Researcher: A tryptophan sits on a strand at the edge of this site, close to an arginine and a phenylalanine. It belongs to our target, a DUF1828 domain-containing protein from Oscillatoriaceae, and the binder is a nanobody.

Target: MVKIITDQQKIKELAESLYWIRTKEPGRFWFQGKDVYFDVFFKVENEEIVWFEFTWQGNVVTWDKNDPVLKTGVTNELNCGDRLYPASKTVNFDSSPNQELLEFVEAVVKICSIEQPIFAKALQFFN

Starting binder: DVQLVESGGGLVQPGGSLRLSCAASESINDDTMMAWYRQGPGEQRELVAVILAGNVTLYADSVKGRFTISRDNAKNMVYLLMSNLRPEDTAVYYCNRAPPAPWGQGTQVTVSS

Here is the predicted structure of the unmutated complex.
């Protein structure tokens, strides 16, 4: 299990490593980090974010319009062998939220929101 | 690098309309994310509207139904059409993009009763 990062400079470097990956599907947005297993996804419908997923080193935070509560968990994407497109992973959700993970993800999203507008809209999920 | 110049602000009565413009010094296209932010007196800059790839738009809850973001890639322009303006919309409005550019001077919108 990878330790949650608390160093503000390292959090800033992580946030700045996210790069937008073009997709063909309207309303779907994928940001990929410099390091493997760092991805952020959005789905936008009717001028609203309807789904958000932040994955980092096997940790996941999700938000879904149909159950509008942030959920934390872990993914199977760190399994060796076949590296798959991140959208094909499975998620095992925690029975209660991982607050340290939520704080880490919020810190990254705040930095991203300065320069990437879709992240500014996502800040609403953290309060 | 990229220069962004905002214009179209002014003094308007409540219920009025304005159209803000943002001229970009480099080409914009369907893959360029463009946004409007605003900063009221003593406030932090906040997102107002964003136009994403495929002309997908998002709005702050406070402006939904009243403001419309659009762009004209052929002219390197982004617009914010503001309708039914309220005193709380008073702010300096800035455009921005991803990848980011330096903030411009903005354009002042004042809505006075």
């Amino acid at each position: 299990m990878v330790k949650i990062i608390t160093d503000q400079q390292k959090i800033k470097e992580l946030a700045e490593s996210l790069y937008w990956i073009r997709t063909k599907e309207p309303g779907r947005f994928w940001f990929q980090g410099k390091d493997v297993y760092f991805d952020v996804f959005f789905k936008v419908e009717n001028e609203e974010i309807v789904w958000f997923e932040f994955t980092w080193q096997g940790n996941v935070v999700t938000w879904d319009k149909n159950d509008p509560v942030l959920k934390t968990g872990v993914t199977n994407e760190l399994n060796c062998g076949d590296r798959l497109y991140p959208a094909s992973k499975t998620v095992n959700f925690d029975s209660s939220p991982n607050q340290e993970l939520l704080e880490f993800v919020e810190a990254v999203v705040k930095i991203c929101s300065i320069e990437q507008p879709i992240f500014a809209k996502a800040l609403q999920f953290f309060n | 690098d990229v220069q962004l110049v905002e214009s179209g602000g002014g003094l308007v009565q409540p219920g009025g309309s304005l159209r803000l413009s943002c001229a970009a010094s480099e080409s914009i296209n369907d893959d360029t994310m463009m946004a409007w932010y605003r900063q009221g007196p003593g406030e932090q800059r906040e997102l107002v509207a964003v136009i994403l790839a495929g002309n997908v738009t998002l709005y702050a809850d406070s402006v939904k139904g009243r403001f419309t973001i659009s762009r004209d890639n052929a002219k390197n322009m982004v617009y914010l059409l503001m309708s039914n303006l309220r005193p709380e919309d008073t702010a300096v409005y800035y455009c921005n993009r991803a990848p980011p550019a330096p903030w411009g001077q903005g354009t002042q919108v004042t809505v006075s009763s």

Numbering runs sequentially along each chain, not by an antibody scheme. How do the two meet?

Modeller: The structures are computed, and every effect on binding comes from calculation rather than experiment. The binder's CDR1 lies against the target's Trp20 and Arg22. CDR2 covers target Phe29 and Val44 and reaches Ile118 on a helix. From the framework, Asp61 and Lys64 form salt bridges with target Lys121 and Glu48. All mutations are in the binder, each made on the best design so far.

Researcher: The first round combines Val50Leu, Leu52Ile and Ala98Asn. Val50 touches target Pro117, Leu52 meets Phe29 and Ile118, and Ala98, in CDR3, grazes the target around Gln116. Does the variant retain less affinity?

Modeller: No, it is predicted to retain about the same, so the starting design stays. Leu50 gains target Ile118 as Ile52 loses it, and Asn98 hydrogen-bonds to Gln116. Gains and losses may cancel.

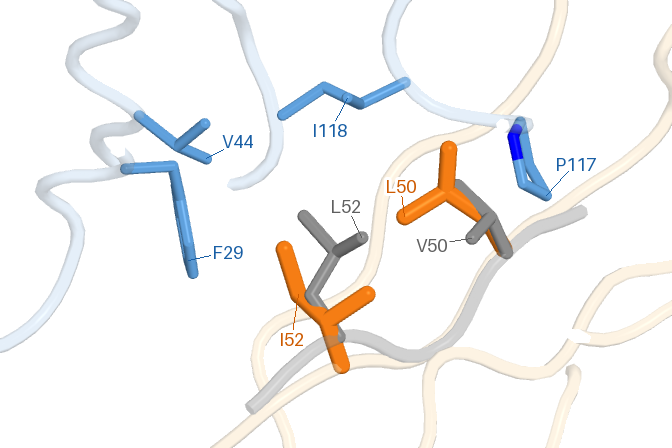
Leu52Ile and Val50Leu near target Phe29, Pro117 and Ile118, with old side chains gray, new ones orange and target residues blue. Here and below, any dashes link polar atoms that lie close in one sampled model; the text goes by what most predictions agree on, which may be fewer bonds.

Researcher: Thr57 in CDR2 hydrogen-bonds to target Glu47. Is Thr57Val an upgrade?

Modeller: Yes, a predicted upgrade, and it becomes the best design so far. Valine has threonine's shape without the hydroxyl, and still rests against Glu47. Perhaps the hydrogen bond gains little over bonding to water.

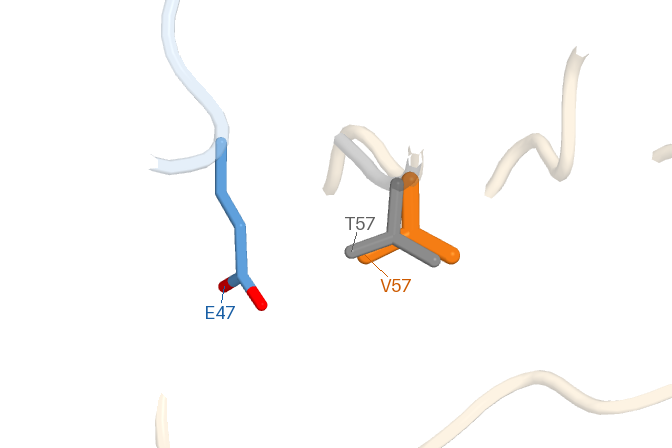
Thr57Val beside target Glu47.

Researcher: Take Leu52Ile, Ala53Arg and Tyr59His. Leu52 contacts target Phe29 and Ile118, Ala53 touches Trp20, and Tyr59's backbone bonds to Lys121. Is that likely to be harmful?

Modeller: Yes, very harmful in the prediction, with no reliable pose. An arginine near target Arg22 could be repelled, but the three effects can't be separated.

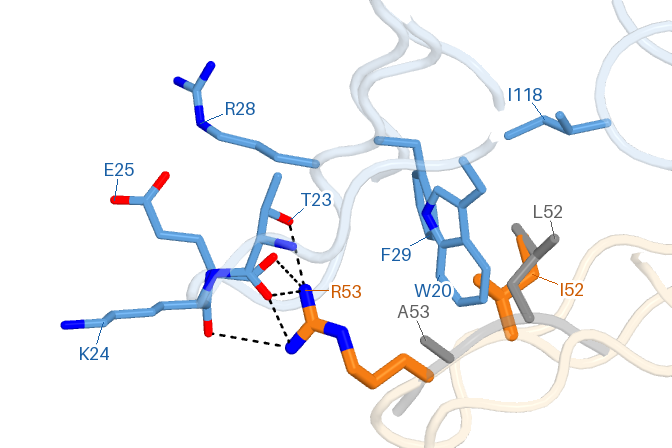
Ala53Arg and Leu52Ile with target Trp20, Phe29 and Ile118.

Researcher: Asp31 in CDR1 touches target Trp20 and pairs with Arg22, while Leu52 and Tyr59 sit as before. Should Asp31Phe, Leu52Met and Tyr59Glu together bind worse?

Modeller: Yes, far worse by the model, which cannot place the binder confidently. Phenylalanine can't form the salt bridge, and Glu59 would bring negative charge near target Glu47; either could contribute.

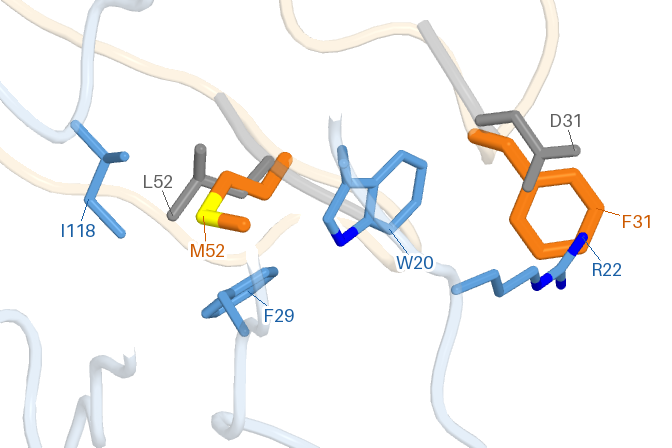
Leu52Met and Asp31Phe laid onto the earlier pose, near target Trp20, Arg22 and Phe29.

Researcher: Pro100 in CDR3 leans on target Glu115. Pro100Glu: keep or toss?

Modeller: Either, as predicted binding hardly moves, and proline stays. Glu100 finds no stable partner, but binder Ala98 now touches Glu115, possibly compensating.

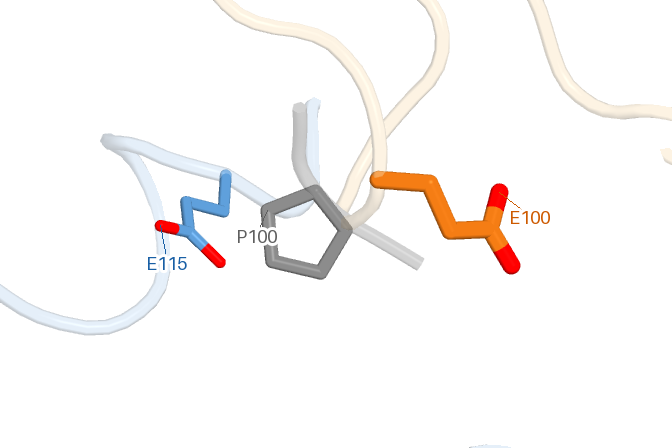
Pro100Glu beside target Glu115.

Researcher: What's the likely effect of Leu52Phe alone, where leucine meets target Phe29 and Ile118?

Modeller: A predicted loss in binding. The ring keeps both partners, but binder Met33, Leu47 and Ala53 lose their contacts with target Phe29, Lys121 and Trp20, respectively. It seems to displace its neighbours without adding anything.

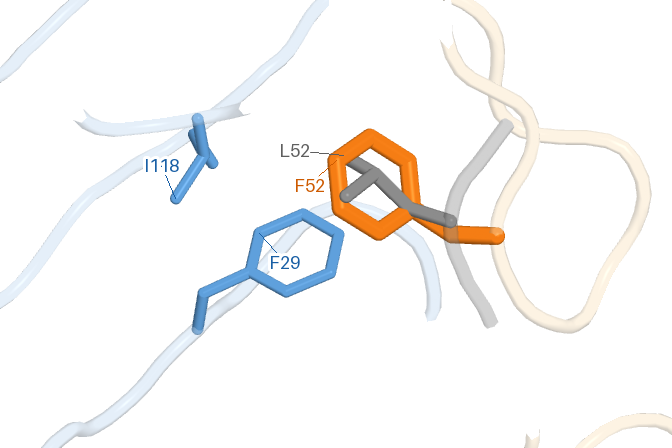
Leu52Phe with target Phe29 and Ile118.

Researcher: Now Asp30Glu, Leu52Tyr and Gly54His. Of the old residues, only Leu52 has steady contacts, with target Phe29 and Ile118. Does this variant retain less affinity?

Modeller: No, it is predicted to hold more, and becomes the best design so far. Tyr52 lies against target Trp20 and Phe29 and hydrogen-bonds to Arg22. His54 reaches Pro26, while Glu30 stays free. Tyrosine's hydroxyl may supply what phenylalanine lacks, though His54 could equally explain the gain.

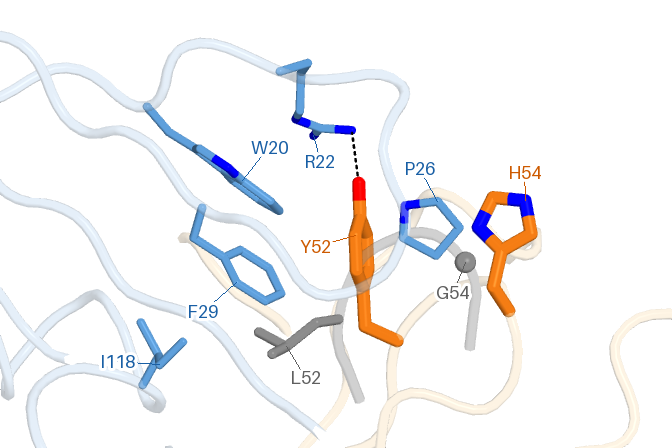
Leu52Tyr and Gly54His among target Trp20, Arg22, Pro26 and Phe29.

Researcher: Val57 now only brushes target Val44, Glu47 and Glu48, and Pro99 skims Glu115. Is Val57Asn with Pro99Lys an upgrade?

Modeller: No, a steep predicted downgrade, without a dependable pose. Such light contacts don't explain it. Valine favours extended backbone and proline stiffens loops, so the binder's own shape may suffer.

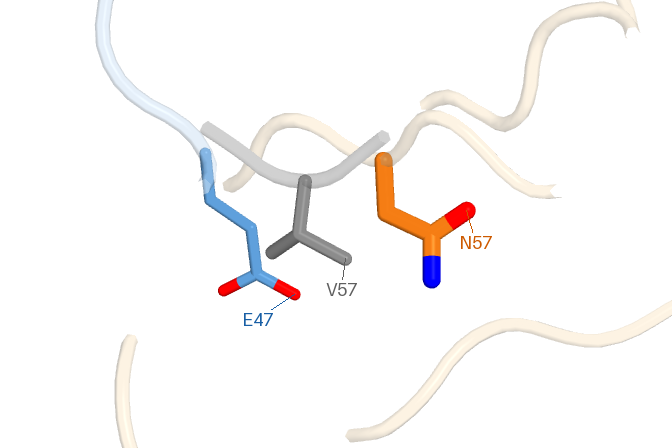
Val57Asn beside target Glu47.

Researcher: Pro100Glu returns on the newer design, where the proline still touches target Glu115. Is it likely to be harmful?

Modeller: Yes, this time the model finds it harmful. Glu100 again has no lasting contact, and no compensating one appears. A mutation's effect can evidently depend on its background.

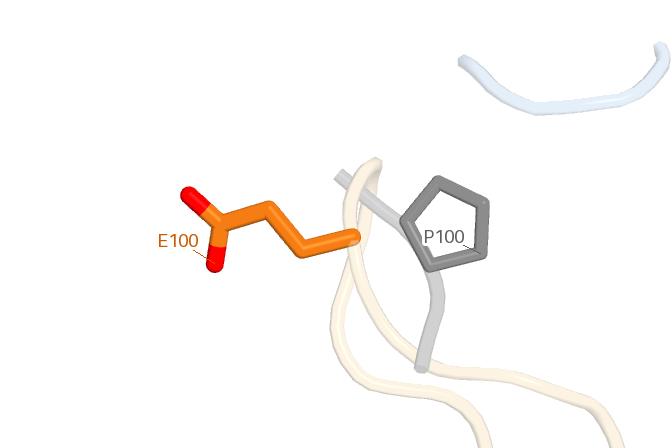
Pro100Glu, with the old binder laid onto the new pose and no target residue close enough to draw.

Researcher: Val56 in CDR2 nestles against target Phe29 and Val44. Should Val56Tyr bind worse than the best design so far?

Modeller: Yes, it is expected to bind far worse, and no convincing pose emerges. This single mutation suggests that the hydrophobic space fits a small branched side chain but not a large ring.

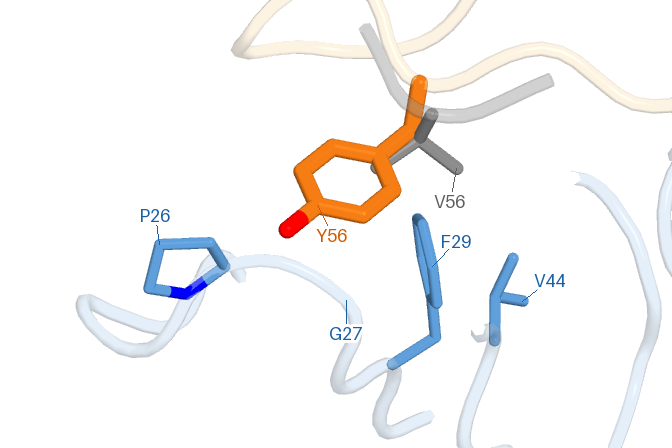
Val56Tyr with target Pro26, Gly27, Phe29 and Val44.

Researcher: Asn29 and Thr32 in CDR1 have no steady partners, and Pro99 just reaches target Glu115. Asn29Asp, Thr32Asp and Pro99Asn: keep or toss?

Modeller: Toss; predicted binding worsens. Asp32 forms a salt bridge with target Arg22, while Asp29 and Asn99 hold nothing. Binder Met33, Ala35 and Leu58 lose hydrophobic contacts, which may outweigh the bridge and the gains elsewhere.

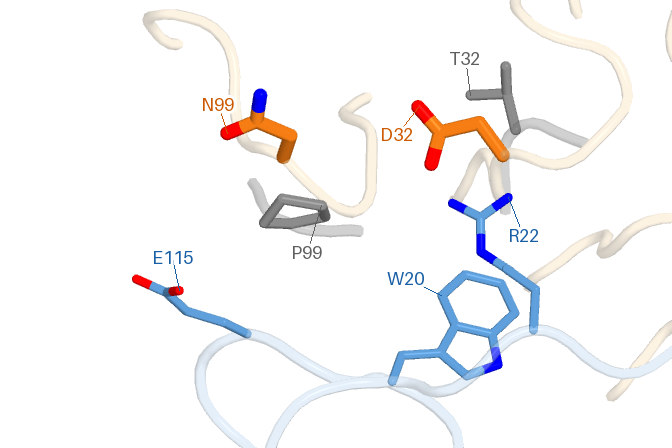
Thr32Asp and Pro99Asn with target Trp20, Arg22 and Glu115.

Researcher: Asp31 has a backbone hydrogen bond to target Arg22, Tyr59 touches Glu47 and bonds to Lys121, and Pro100 meets Glu115. What's the likely effect of Asp31Gly, Tyr59Glu and Pro100Lys?

Modeller: A large predicted loss, with the pose uncertain. Glu59 might repel target Glu47, and the other two mutations might loosen their loops.

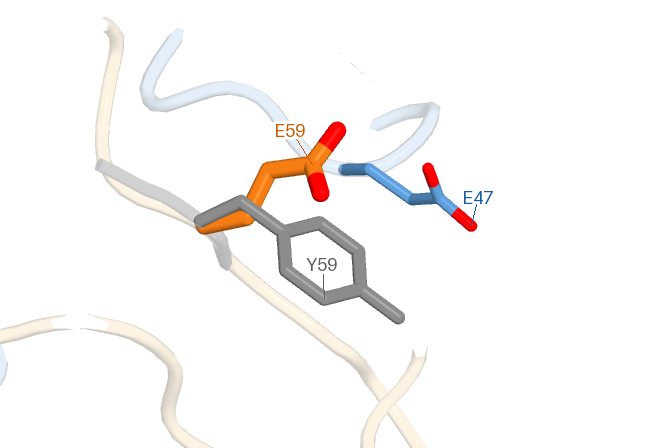
Tyr59Glu laid onto the earlier pose, beside target Glu47.

Researcher: Tyr52 contacts target Trp20, Phe29 and Arg22. Does Tyr52Lys retain less affinity?

Modeller: Yes, far less in the prediction, and the binder finds no trustworthy placement. Lysine removes a ring from an aromatic cluster and puts positive charge near target Arg22, both plausibly costly.

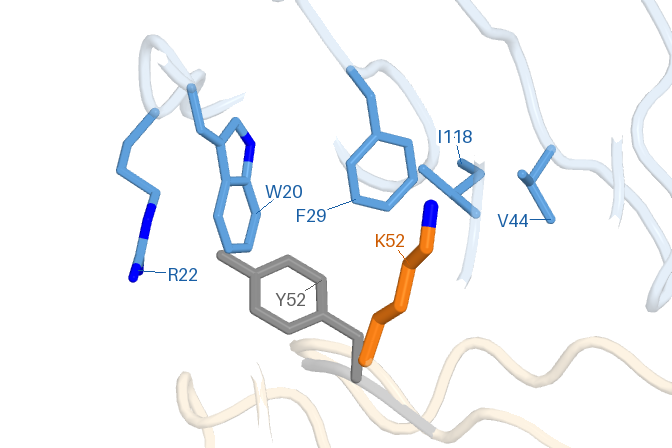
Tyr52Lys laid onto the earlier pose, among target Trp20, Arg22 and Phe29.

Researcher: Asp31 bonds to target Arg22, Tyr59 meets Glu47 and Lys121, and Ala98 now touches Pro117. Are Asp31Tyr, Tyr59Arg and Ala98His an upgrade?

Modeller: No, a severe computed downgrade, with no credible pose. Added bulk at 31 or 98 might crowd the interface, but nothing singles out a cause.

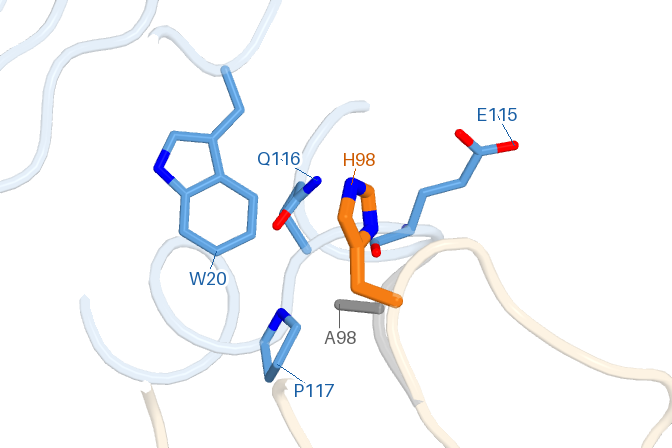
Ala98His laid onto the earlier pose, near target Trp20, Gln116 and Pro117.

Researcher: Tyr59's ring rests on target Glu47, and Pro100 on Glu115. Is Tyr59Lys with Pro100Val likely to be harmful?

Modeller: Yes, it is predicted to be harmful. Lys59 pairs with target Glu47 and keeps the backbone bond to Lys121, and Val100 still meets Glu115. However, binder Met33, Ala35 and Leu47 lose hydrophobic contacts, and an exposed salt bridge may not repay that.

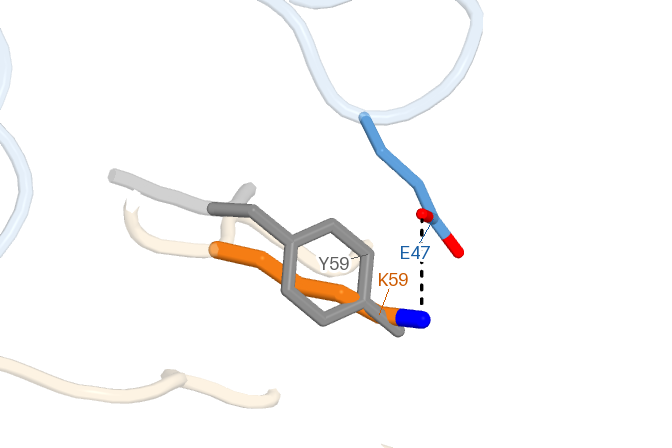
Tyr59Lys beside target Glu47.

Researcher: Tyr52Leu and Val57Thr restore two starting residues, alongside Ala98Tyr. Tyr52 engages target Trp20, Phe29 and Arg22, Val57 grazes the Glu47 region, and Ala98 touches Pro117. Should this bind worse?

Modeller: Yes, it is modelled as far worse. Leu52 and Thr57 recover their original contacts, while Tyr98 touches target Trp20 and Gln116 and bonds to Trp20's backbone. Undoing parts of two earlier gains may be the cost, though Tyr98 could be disruptive despite its contacts.

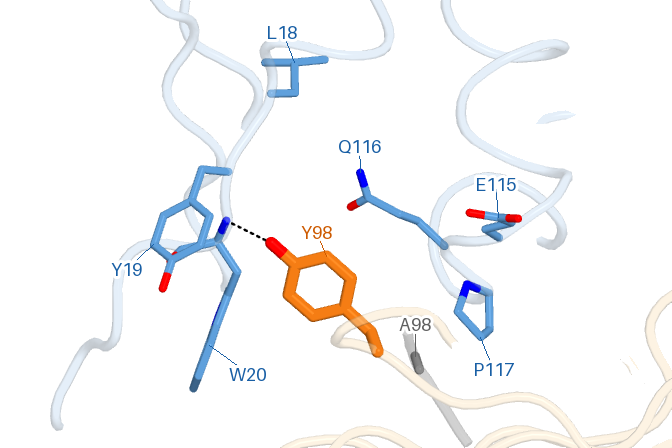
Ala98Tyr with target Trp20, Gln116 and Pro117.

Researcher: Neither Met34 in CDR1 nor Ala53 in CDR2 currently has a steady target contact. Met34Ala with Ala53Glu: keep or toss?

Modeller: Keep; predicted binding improves, making this the best design so far. Glu53 forms a salt bridge with target Arg22. Binder Thr32 settles against Trp20 and Arg22, and Tyr52 bonds to Ile118's backbone, although Met33 leaves the target's aromatic pair. The bridge is a plausible cause, but Ala34, without touching the target, may reshape CDR1.

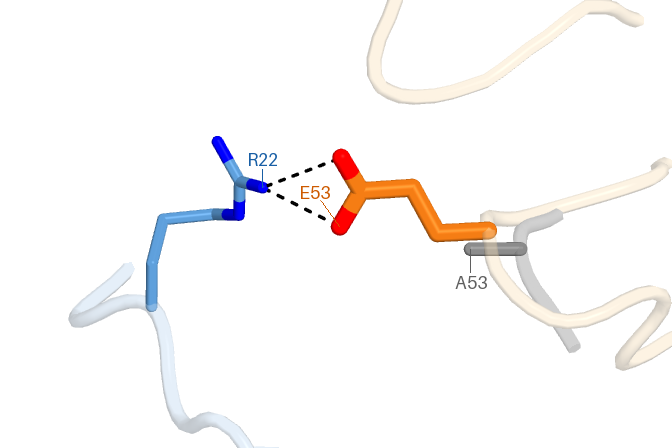
Ala53Glu beside target Arg22.

Researcher: His54 lies against target Pro26. What's the likely effect of His54Ile?

Modeller: A large loss in predicted binding. Ile54 touches target Phe29 instead, and binder Val56 loses Pro26 and Gly27. Histidine's flat ring may hold CDR2 against that target loop in a way branched isoleucine cannot.

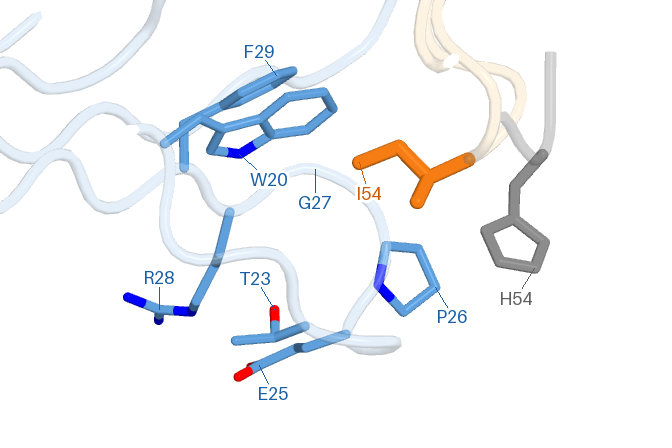
His54Ile with target Pro26, Gly27 and Phe29.

Researcher: Consider Tyr52Leu, His54Asn and Leu58Ile. Tyr52 engages target Trp20, Phe29 and Ile118, His54 meets Pro26, and Leu58 covers Val44, Glu48, Ile49 and Ile118. Does the variant retain less affinity?

Modeller: Yes, much less is predicted. Leu52 keeps only target Phe29, Asn54 scarcely reaches Pro26, and Ile58 trades Glu48 and Ile49 for Lys121. Binder Val56 again loses the Pro26 loop, so CDR2's fit probably weakens in several places.

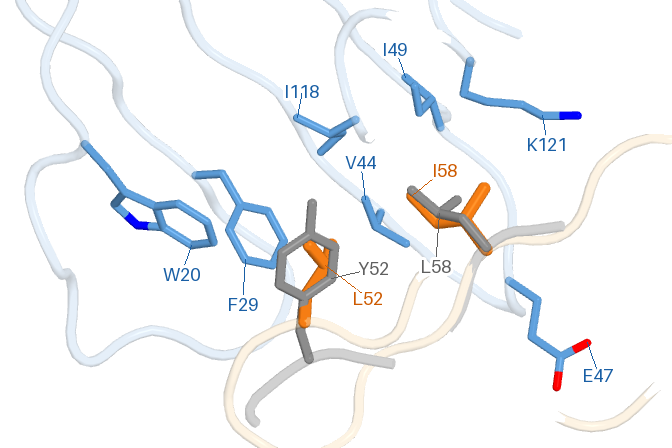
Leu58Ile and Tyr52Leu with target Trp20, Phe29, Val44, Ile49 and Ile118.

Researcher: Which design comes out best overall?

Modeller: The one carrying Asp30Glu, Met34Ala, Leu52Tyr, Ala53Glu, Gly54His and Thr57Val. Its predicted binding is far better than the starting design's, with a confidently modelled interface.

Final binder: DVQLVESGGGLVQPGGSLRLSCAASESINEDTMAAWYRQGPGEQRELVAVIYEHNVVLYADSVKGRFTISRDNAKNMVYLLMSNLRPEDTAVYYCNRAPPAPWGQGTQVTVSS

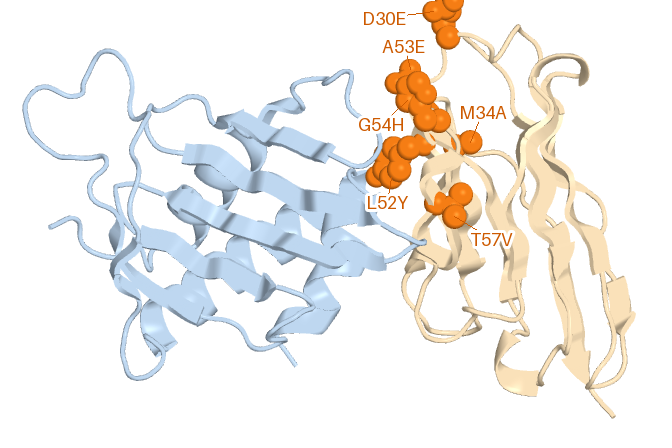
The final complex, with the target pale blue, the binder pale orange and side chains that differ from the start as orange spheres.

Researcher: So what does this target want from a binder?

Modeller: The predictions favour an interface carried by CDR2. They favour tyrosine at 52, against target Trp20 and Phe29 with a hydrogen bond available, and histidine at 54, against Pro26. Compact Val56 and Leu58 cover the hydrophobic patch around target Val44, and valine beats threonine at 57. Glutamate at 53 complements target Arg22, though its benefit is never isolated. Framework Asp61 and Lys64 keep their pairings with target Lys121 and Glu48.

The predictions argue against phenylalanine or lysine at 52, isoleucine at 54 and tyrosine at 56. Every variant replacing Asp31, Tyr59 or Pro99 also fares worse, though always with other mutations present. Avoid counting on a new salt bridge when it comes at the expense of existing hydrophobic contacts.